The target is a DUF302 domain-containing protein from Gemmatimonadaceae.

Target sequence: MTLPSPYAVPDLLDRLSALVVARELVVFARIEFSHDATAAGLTLSPMAQLVFGHPRGGTPVLAAAPLAGLELPLRALAWTDADANVWLSYVDPAELQDRYALPDSQAAGLQIIHELCLHAVA

Starting minibinder: SPSEEEIEDLERRGREYIGDDPEAYGAFQRHLEMFKNAKSEERREAIREMLEKLLEEGEEELRRRQ

Modelled complex:
């Protein structure tokens, strides 16, 4: 899933982070890829990732399907293409459900990323 | 580039489904300006899909009020 963003990468993740917190979810990490690249003397177009979720929903999934921990908690990537366009990308929850054989009740809890990302780019 | 006809259709639907919600209408107009200014077909198509999602949300919200 890839959505067009009118917001620059830092503002886009600030908006997403605020929406996550407003839904009483937890922001676990913000990974500043392009900032880290600059600190290492390298260049990367603006890029950062937000990792988020809630242990109430996430713990039963990980207990039943430990390998899902390679791709959960939920995460969204804000990135800039070669034409300076900004995008917000995330793995479709249906793909995660299929890959890790998650029951519908657990997969339903993952669907919130669609709404969160849609409103973050709005 | 999108045709004037497509832009006029999107503008009319935006006023009809979203026009009574200033915050949602602002979001729609922001994406419509991006749509008009998109330089690649890939970017333009992604914005078109976003505009249709915003219109769908607006239509659903109006139905809830009835």
């Amino acid at each position: 899933m890839t959505l067009p963003s009118p917001y620059a990468v830092p503002d886009l993740l600030d908006r997403l982070s605020a929406l996550v917190v407003a839904r009483e979810l937890v922001v676990f990490a913000r990974i500043e890829f392009s900032h880290d690249a600059t600190a290492a003397g390298l260049t990367l177009s603006p890029m950062a990732q937000l990792v988020f979720g809630h242990p109430r929903g996430g713990t039963p999934v990980l207990a039943a399907a430990p390998l899902a921990g390679l791709e959960l908690p939920l995460r969204a990537l804000a990135w800039t293409d070669a034409d300076a366009n900004v995008w917000l990308s995330y793995v479709d929850p249906a793909e995660l459900q299929d890959r890790y054989a998650l029951p519908d009740s657990q997969a339903a809890g993952l669907q919130i990323i669609h709404e969160l990302c849609l409103h973050a780019v709005a | 580039s999108p045709s004037e006809e497509e832009i006029e259709d999107l503008e009319r639907r935006g006023r009809e489904y979203i026009g009574d919600d200033p915050e949602a209408y602002g979001a729609f107009q922001r994406h419509l300006e991006m749509f008009k200014n998109a330089k690649s077909e890939e970017r333009r198509e992604a914005i078109r899909e976003m505009l249709e999602k915003l219109l769908e949300e607006g239509e659903e919200e109006l139905r809830r009020r009835q």

Every structure and every shift in binding described here is a computational prediction, not a measurement.

## Mutant 1: R43M

Binder R43, on helix 3, lies against target P4, N85 and W87 and hydrogen-bonds to the backbone of target S5 and V86. With methionine here, predicted affinity falls sharply, and the complex cannot be modelled reliably. Methionine is long, but it offers neither arginine's hydrogen-bond donors nor its flat end group, and this site probably needs at least one of those features.

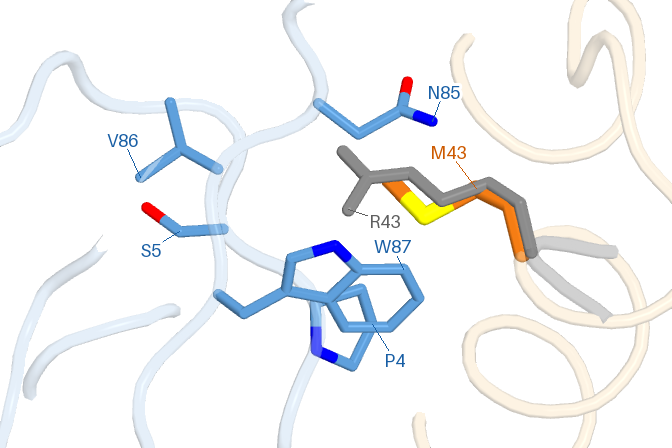
R43M beside target P4, S5, N85, V86 and W87, with the old side chain gray, the new one orange and target residues blue. In every panel, a dashed line is a polar contact in that particular model; a bond that most other predictions lack is treated as absent in the text.

## Mutant 2: A27M, R30Y, M50E, E57A

On binder helix 2, A27 touches target A122, while R30 rests on target P6 and hydrogen-bonds to Y7 and the A122 backbone. On helix 3, M50 covers target L118 and V121, and E57 hydrogen-bonds to target H119. The mutant ranks far worse, with no dependable binding mode. A charged glutamate on a hydrophobic patch and the loss of R30's hydrogen bonds are both plausible causes.

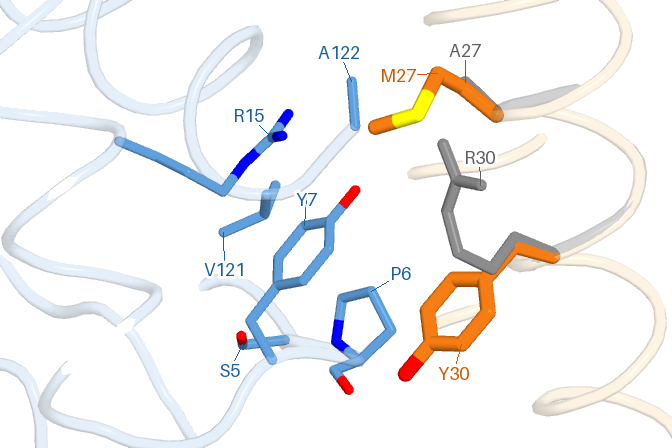
R30Y and A27M, laid onto the parent's pose, near target P6, Y7, V121 and A122.

## Mutant 3: M50F

Only binder M50, which sits on L118 and V121 of a target helix, changes here. Predicted binding is improved, and this mutant becomes the parent. F50 meets the same two residues, although binder H31 slips off target P6. A broad, rigid ring probably covers this aliphatic surface more fully than a flexible methionine does.

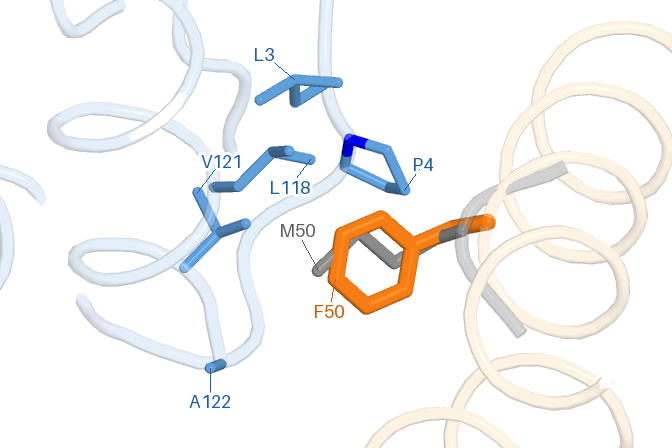
M50F with target L3, P4, L118, V121 and A122.

## Mutant 4: M34L, E41P, F50M, K53Y

Binder M34, on helix 2, spans target P4, S5 and P6. On helix 3, E41 has no persistent partner, F50 covers target L118 and V121, and K53 leans on L118. The mutant ranks about level with the parent, which is retained.

L34 reaches only P6, which binder H31 also regains, while M50 and Y53 each touch just L118. Since giving up F50 should cost something, another change may compensate, perhaps the tyrosine ring on L118.

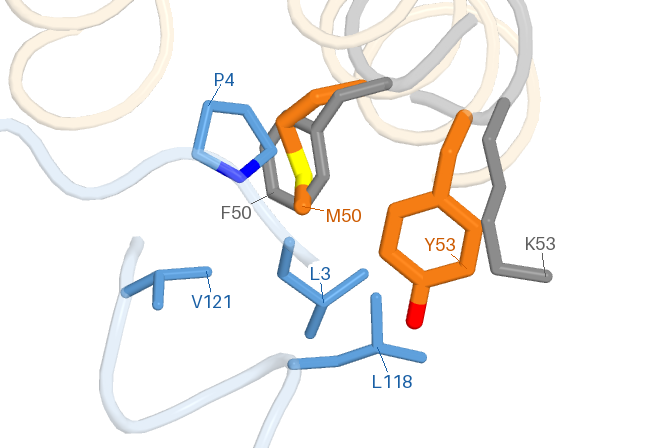
F50M and K53Y with target L3, P4, L118 and V121.

## Mutant 5: M34F, R43Q, F50V

These changes affect binder M34 over target P4 to P6, R43 at target P4, N85 and W87, and F50 on target L118 and V121. The result is a poorer predicted binder.

F34 keeps methionine's partners, and V50 keeps both of its own and adds P4. Binder L54 gains target L118 and A122, and binder E57 bonds to H119 again. However, Q43 makes only a hydrogen bond to N85, and binder R30 loses its bond to the A122 backbone. The new contacts apparently do not make up for those losses and the smaller side chain at 50.

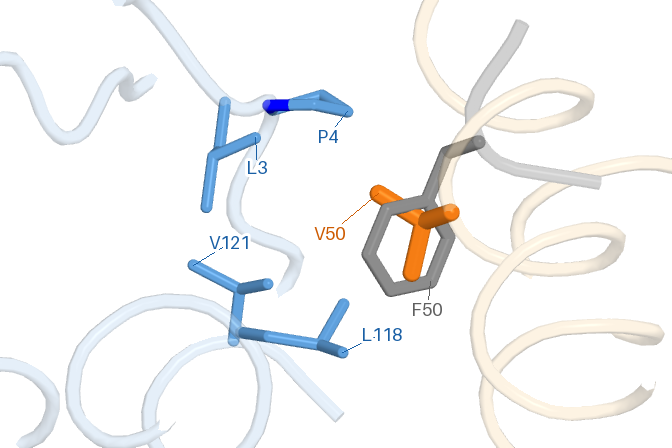
F50V with target L3, P4, L118 and V121.

## Mutant 6: M34L

Binder M34, lying across target P4, S5 and P6, now becomes leucine with nothing else altered. Predicted binding is essentially unchanged, and the parent stays. L34 touches only P6, and binder H31 returns to that proline. Methionine's extra reach seems dispensable as long as P6 is covered.

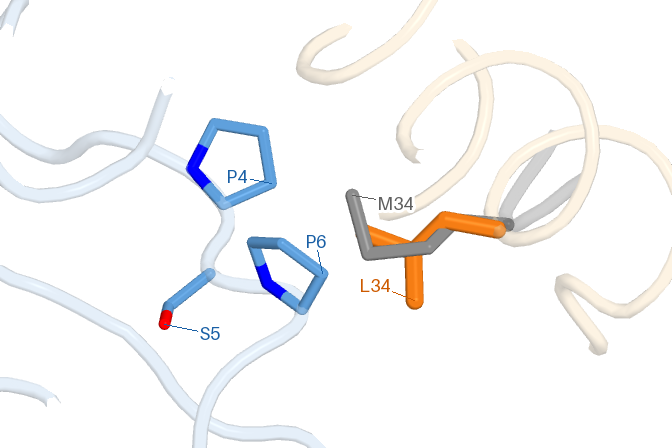
M34L with target P4, S5 and P6.

## Mutant 7: M34S, E42N, R43H, F50Y

Binder E42 only grazes target W87, whereas M34 covers target P4 to P6, R43 sits on P4, N85 and W87, and F50 on L118 and V121. The calculation strongly disfavors this combination and finds no trustworthy arrangement for it. Serine removes hydrophobic surface, histidine lacks arginine's reach, and tyrosine brings a hydroxyl to a nonpolar patch. Any of these could contribute.

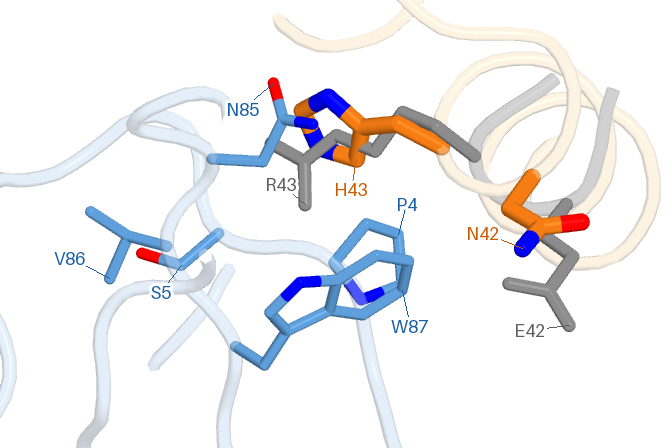
R43H and E42N near target P4, S5, N85, V86 and W87.

## Mutant 8: K39R

Binder K39, in the loop between helices 2 and 3, makes no lasting contact with the target. Arginine leaves predicted affinity about where it was, and the change is not kept. R39 finds no steady partner either, as might be expected when one exposed positive side chain replaces another.

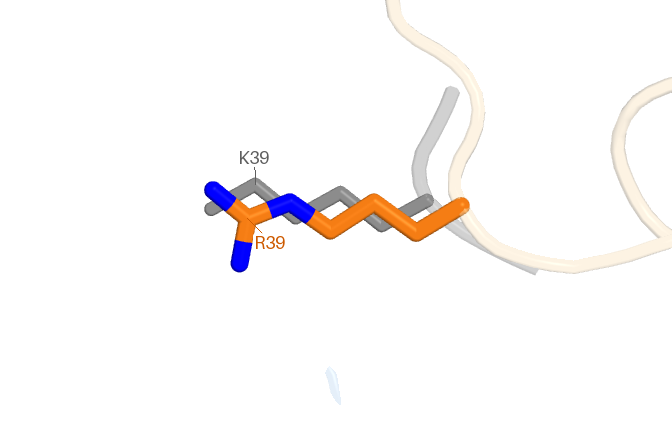
K39R, with no target residue close enough to be drawn.

## Mutant 9: M34L, F50L, K53H

In the parent, binder M34 covers target P4 to P6, F50 covers L118 and V121, and K53 adds to the contact on L118. Predicted binding is reduced.

L34 again shares P6 with binder H31, and H53 stays on L118, but L50 leaves L118 and V121 and touches only P4. M34L is neutral alone, so the uncovered target helix is the likeliest explanation, though histidine may play a part.

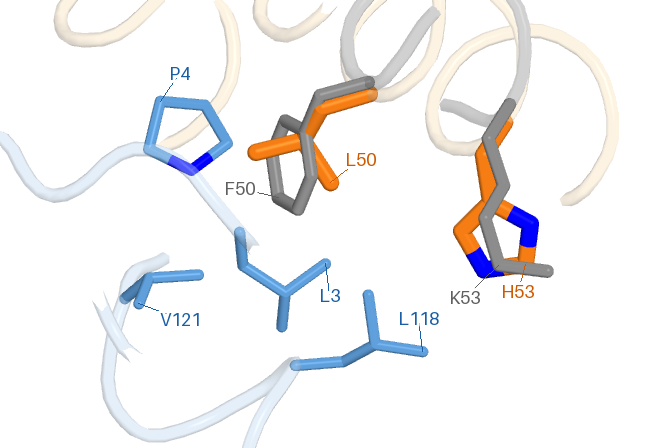
F50L and K53H with target L3, P4, L118 and V121.

## Mutant 10: R43N, A46K, F50M, K53S

All four changes fall on binder helix 3, where R43 and A46 share target P4 and W87, R43 also reaches N85, and F50 and K53 share L118. This mutant ranks far below the parent, and its placement on the target is uncertain. Three side chains lose bulk or reach, while a long, charged lysine enters a spot that alanine fits closely, so both ends of the helix's contact surface probably suffer.

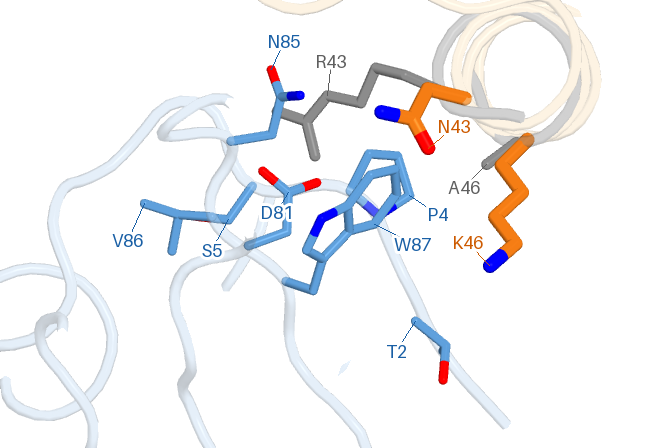
R43N and A46K near target P4, S5, N85, V86 and W87.

## Mutant 11: F35L, F50M, K53R

Binder F35, on helix 2, has no regular contact with the target, while F50 lies on target L118 and V121 and K53 on L118. Predicted affinity falls.

L35 remains out of contact, M50 touches P4, L118 and V121, R53 stays on L118, and binder E57 recovers its hydrogen bond to H119. These contacts do not explain the drop, but it agrees with the earlier preference for phenylalanine over methionine at 50.

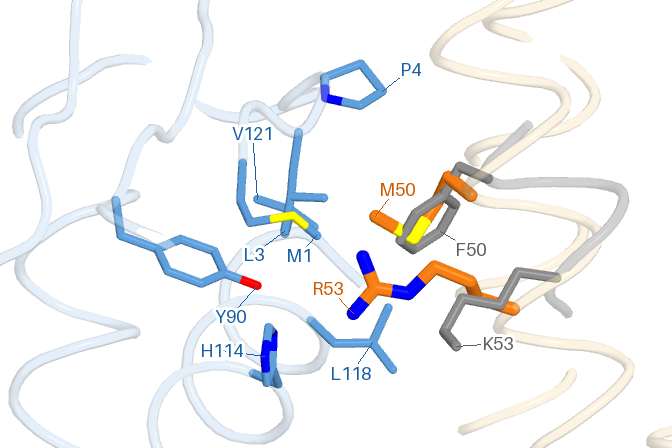
F50M and K53R with target L3, P4, H114, L118 and V121.

## Mutant 12: R30K, M34H, R43Q

Binder R30 hydrogen-bonds to target Y7 and the A122 backbone, M34 rests on P4 to P6, and R43 combines packing on P4, N85 and W87 with two backbone hydrogen bonds. The mutant is a much poorer predicted binder, without a well-defined docking position. Lysine keeps the charge at 30 but may not bridge two partners, histidine makes 34 more polar, and glutamine has already failed to reach W87 in mutant 5. The losses probably add up.

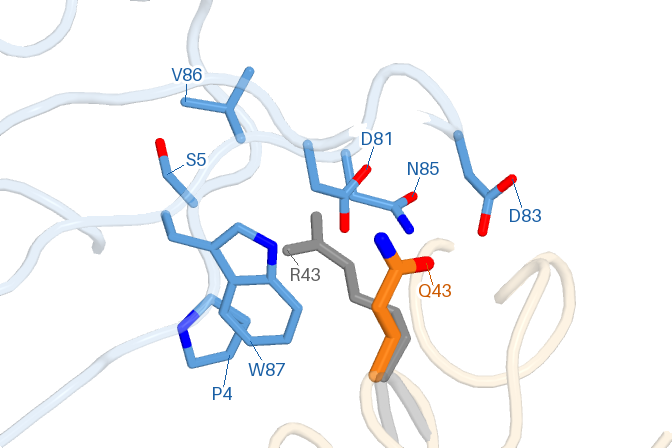
R43Q, laid onto the parent's pose, near target P4, S5, N85, V86 and W87.

## Mutant 13: K39R, R43F, K53Y

Binder K39 has no steady partner, R43 lies on target P4, N85 and W87 while bonding to the S5 and V86 backbone, and K53 touches L118. The calculation favors this mutant, and all three changes pass into the new parent.

F43 gives up the hydrogen bonds but keeps all three packing partners, and binder E42 settles against W87. R39 now lies against target D83 and hydrogen-bonds to its backbone, while Y53 stays on L118. A flat ring may suit the proline and tryptophan in a way methionine cannot. K39R does nothing alone, so its new contact seems to depend on the accompanying changes, and no single one can take the credit.

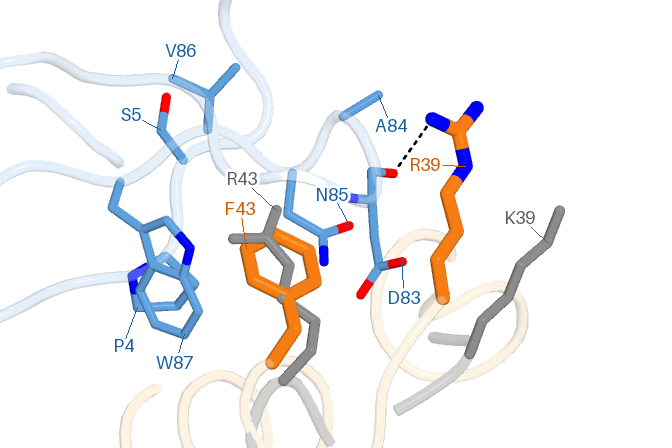
R43F and K39R with target P4, D83, N85 and W87.

## Mutant 14: A27E, R30N, R39P, F43V

Binder A27 touches target A122, and R30 contacts P6 and Y7, bonding to Y7 and the A122 backbone. Binder R39 holds target D83, and F43 covers P4, N85 and W87. Predicted affinity drops steeply, and no convincing complex emerges. Asparagine, proline and valine are probably all too short to keep these contacts, and glutamate adds a charge beside the target's last residue.

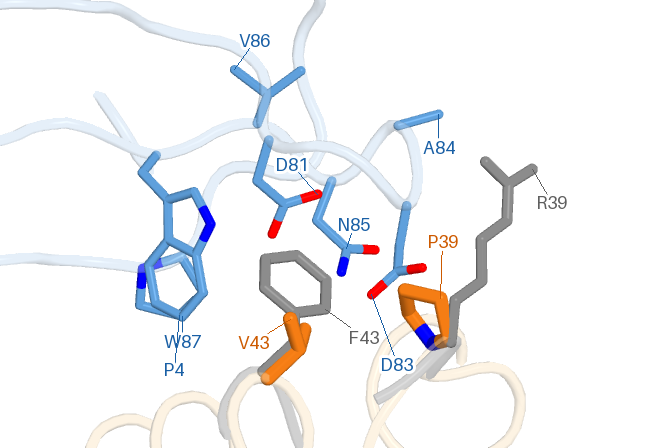
F43V and R39P, laid onto the parent's pose, near target P4, D83, N85 and W87.

## Mutant 15: L10F, M34L, I47V, E56R

Binder L10, on helix 1, and E56, on helix 3, make no sustained contact with the target. Binder M34 spans target P4 to P6, and I47 touches P4. The mutant ranks better and takes over as the parent.

F10 and R56 stay off the target, L34 touches only P6, and V47 keeps P4. Binder S40 gains a hydrogen bond to target N85. Smaller side chains at 34 and 47 might let the loop settle closer, but M34L was neutral in an earlier parent, and indirect effects from F10 or R56 cannot be excluded.

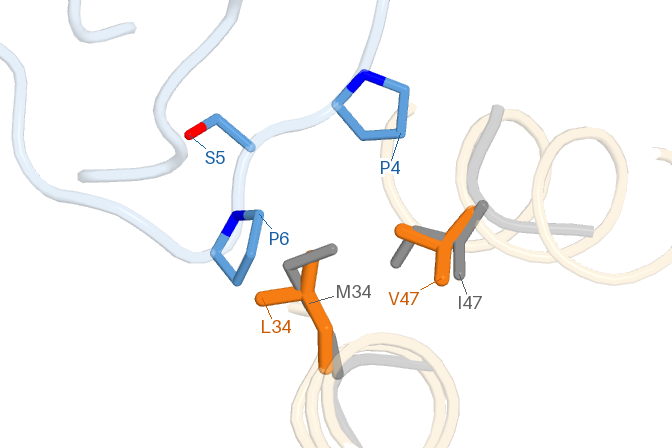
M34L and I47V with target P4, S5 and P6.

## Mutant 16: R39Y

In this parent, binder R39 lies against D83 in a target loop. Tyrosine is heavily disfavored by the calculation, leaving the binding mode unresolved, so arginine stays. A flexible, positive side chain likely suits this acidic spot better than a stiff, neutral ring, although one lost contact hardly explains so large a fall.

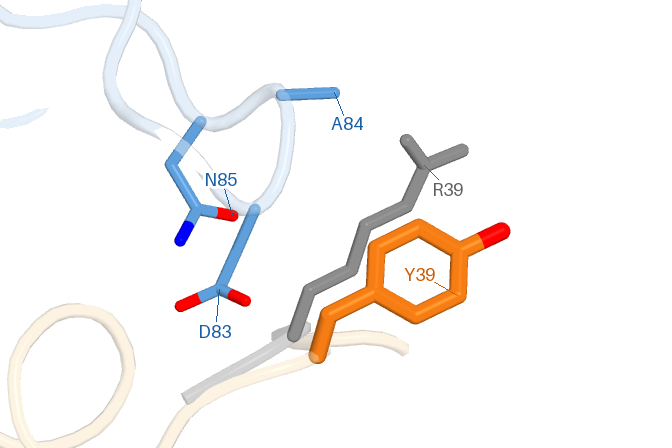
R39Y, laid onto the parent's pose, near target D83, A84 and N85.

## Mutant 17: R30E, S40D, A46P

Binder R30 rests on target Y7 and bonds to it and to the A122 backbone, S40 bonds to N85, and A46 sits against P4 and W87. Predicted binding is greatly reduced, no reliable complex is obtained, and the parent stands. Glutamate cannot donate arginine's hydrogen bonds, aspartate may be repelled by nearby target D83, and proline probably distorts helix 3.

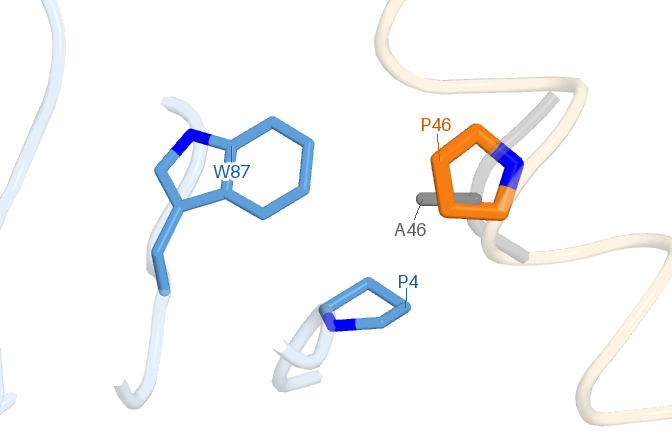
A46P with target P4 and W87.

## What the target wants

The best design is mutant 15, which ranks far better than the start and has a confidently predicted interface. It carries L10F, M34L, K39R, R43F, I47V, M50F, K53Y and E56R.

Final sequence: SPSEEEIEDFERRGREYIGDDPEAYGAFQRHLELFKNARSEEFREAVREFLEYLLREGEEELRRRQ

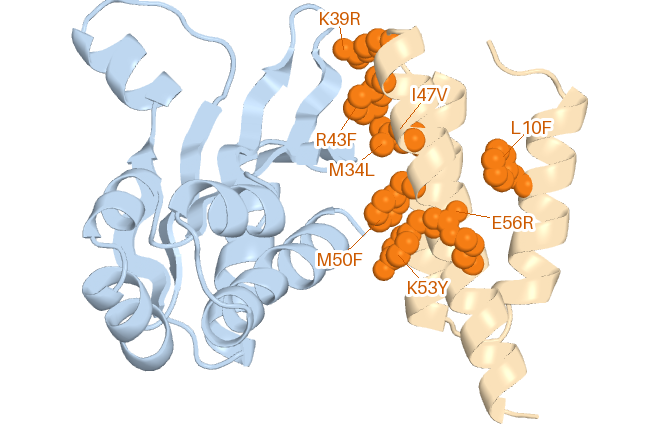
The whole final complex, with the target pale blue, the binder pale orange and side chains that differ from the start as orange spheres.

The predictions favor aromatic side chains along binder helix 3. Phenylalanine at 50, over target L118 and V121, is the only gain traced to a single change, and tyrosine at 53 accompanies it well on L118. Position 43, against target P4, N85 and W87, does best with a large, flat-ended side chain, either arginine or, alongside R39 and Y53, phenylalanine. Between them, a small A46 and an aliphatic residue at 47 fit against target P4.

On binder helix 2, the favored designs keep A27 and H31 against target A122, R30 bonded to target Y7 and the A122 backbone, and methionine or leucine at 34 on target P6. In the binder's loop, they place R39 at target D83 and S40 at N85.

The calculation argues against methionine at 43, tyrosine at 39 and smaller side chains at 50. Replacing R30, putting short side chains at 43, lysine or proline at 46, or glutamate or tyrosine at 50 also goes with worse predicted binding, though only ever in combination with other changes.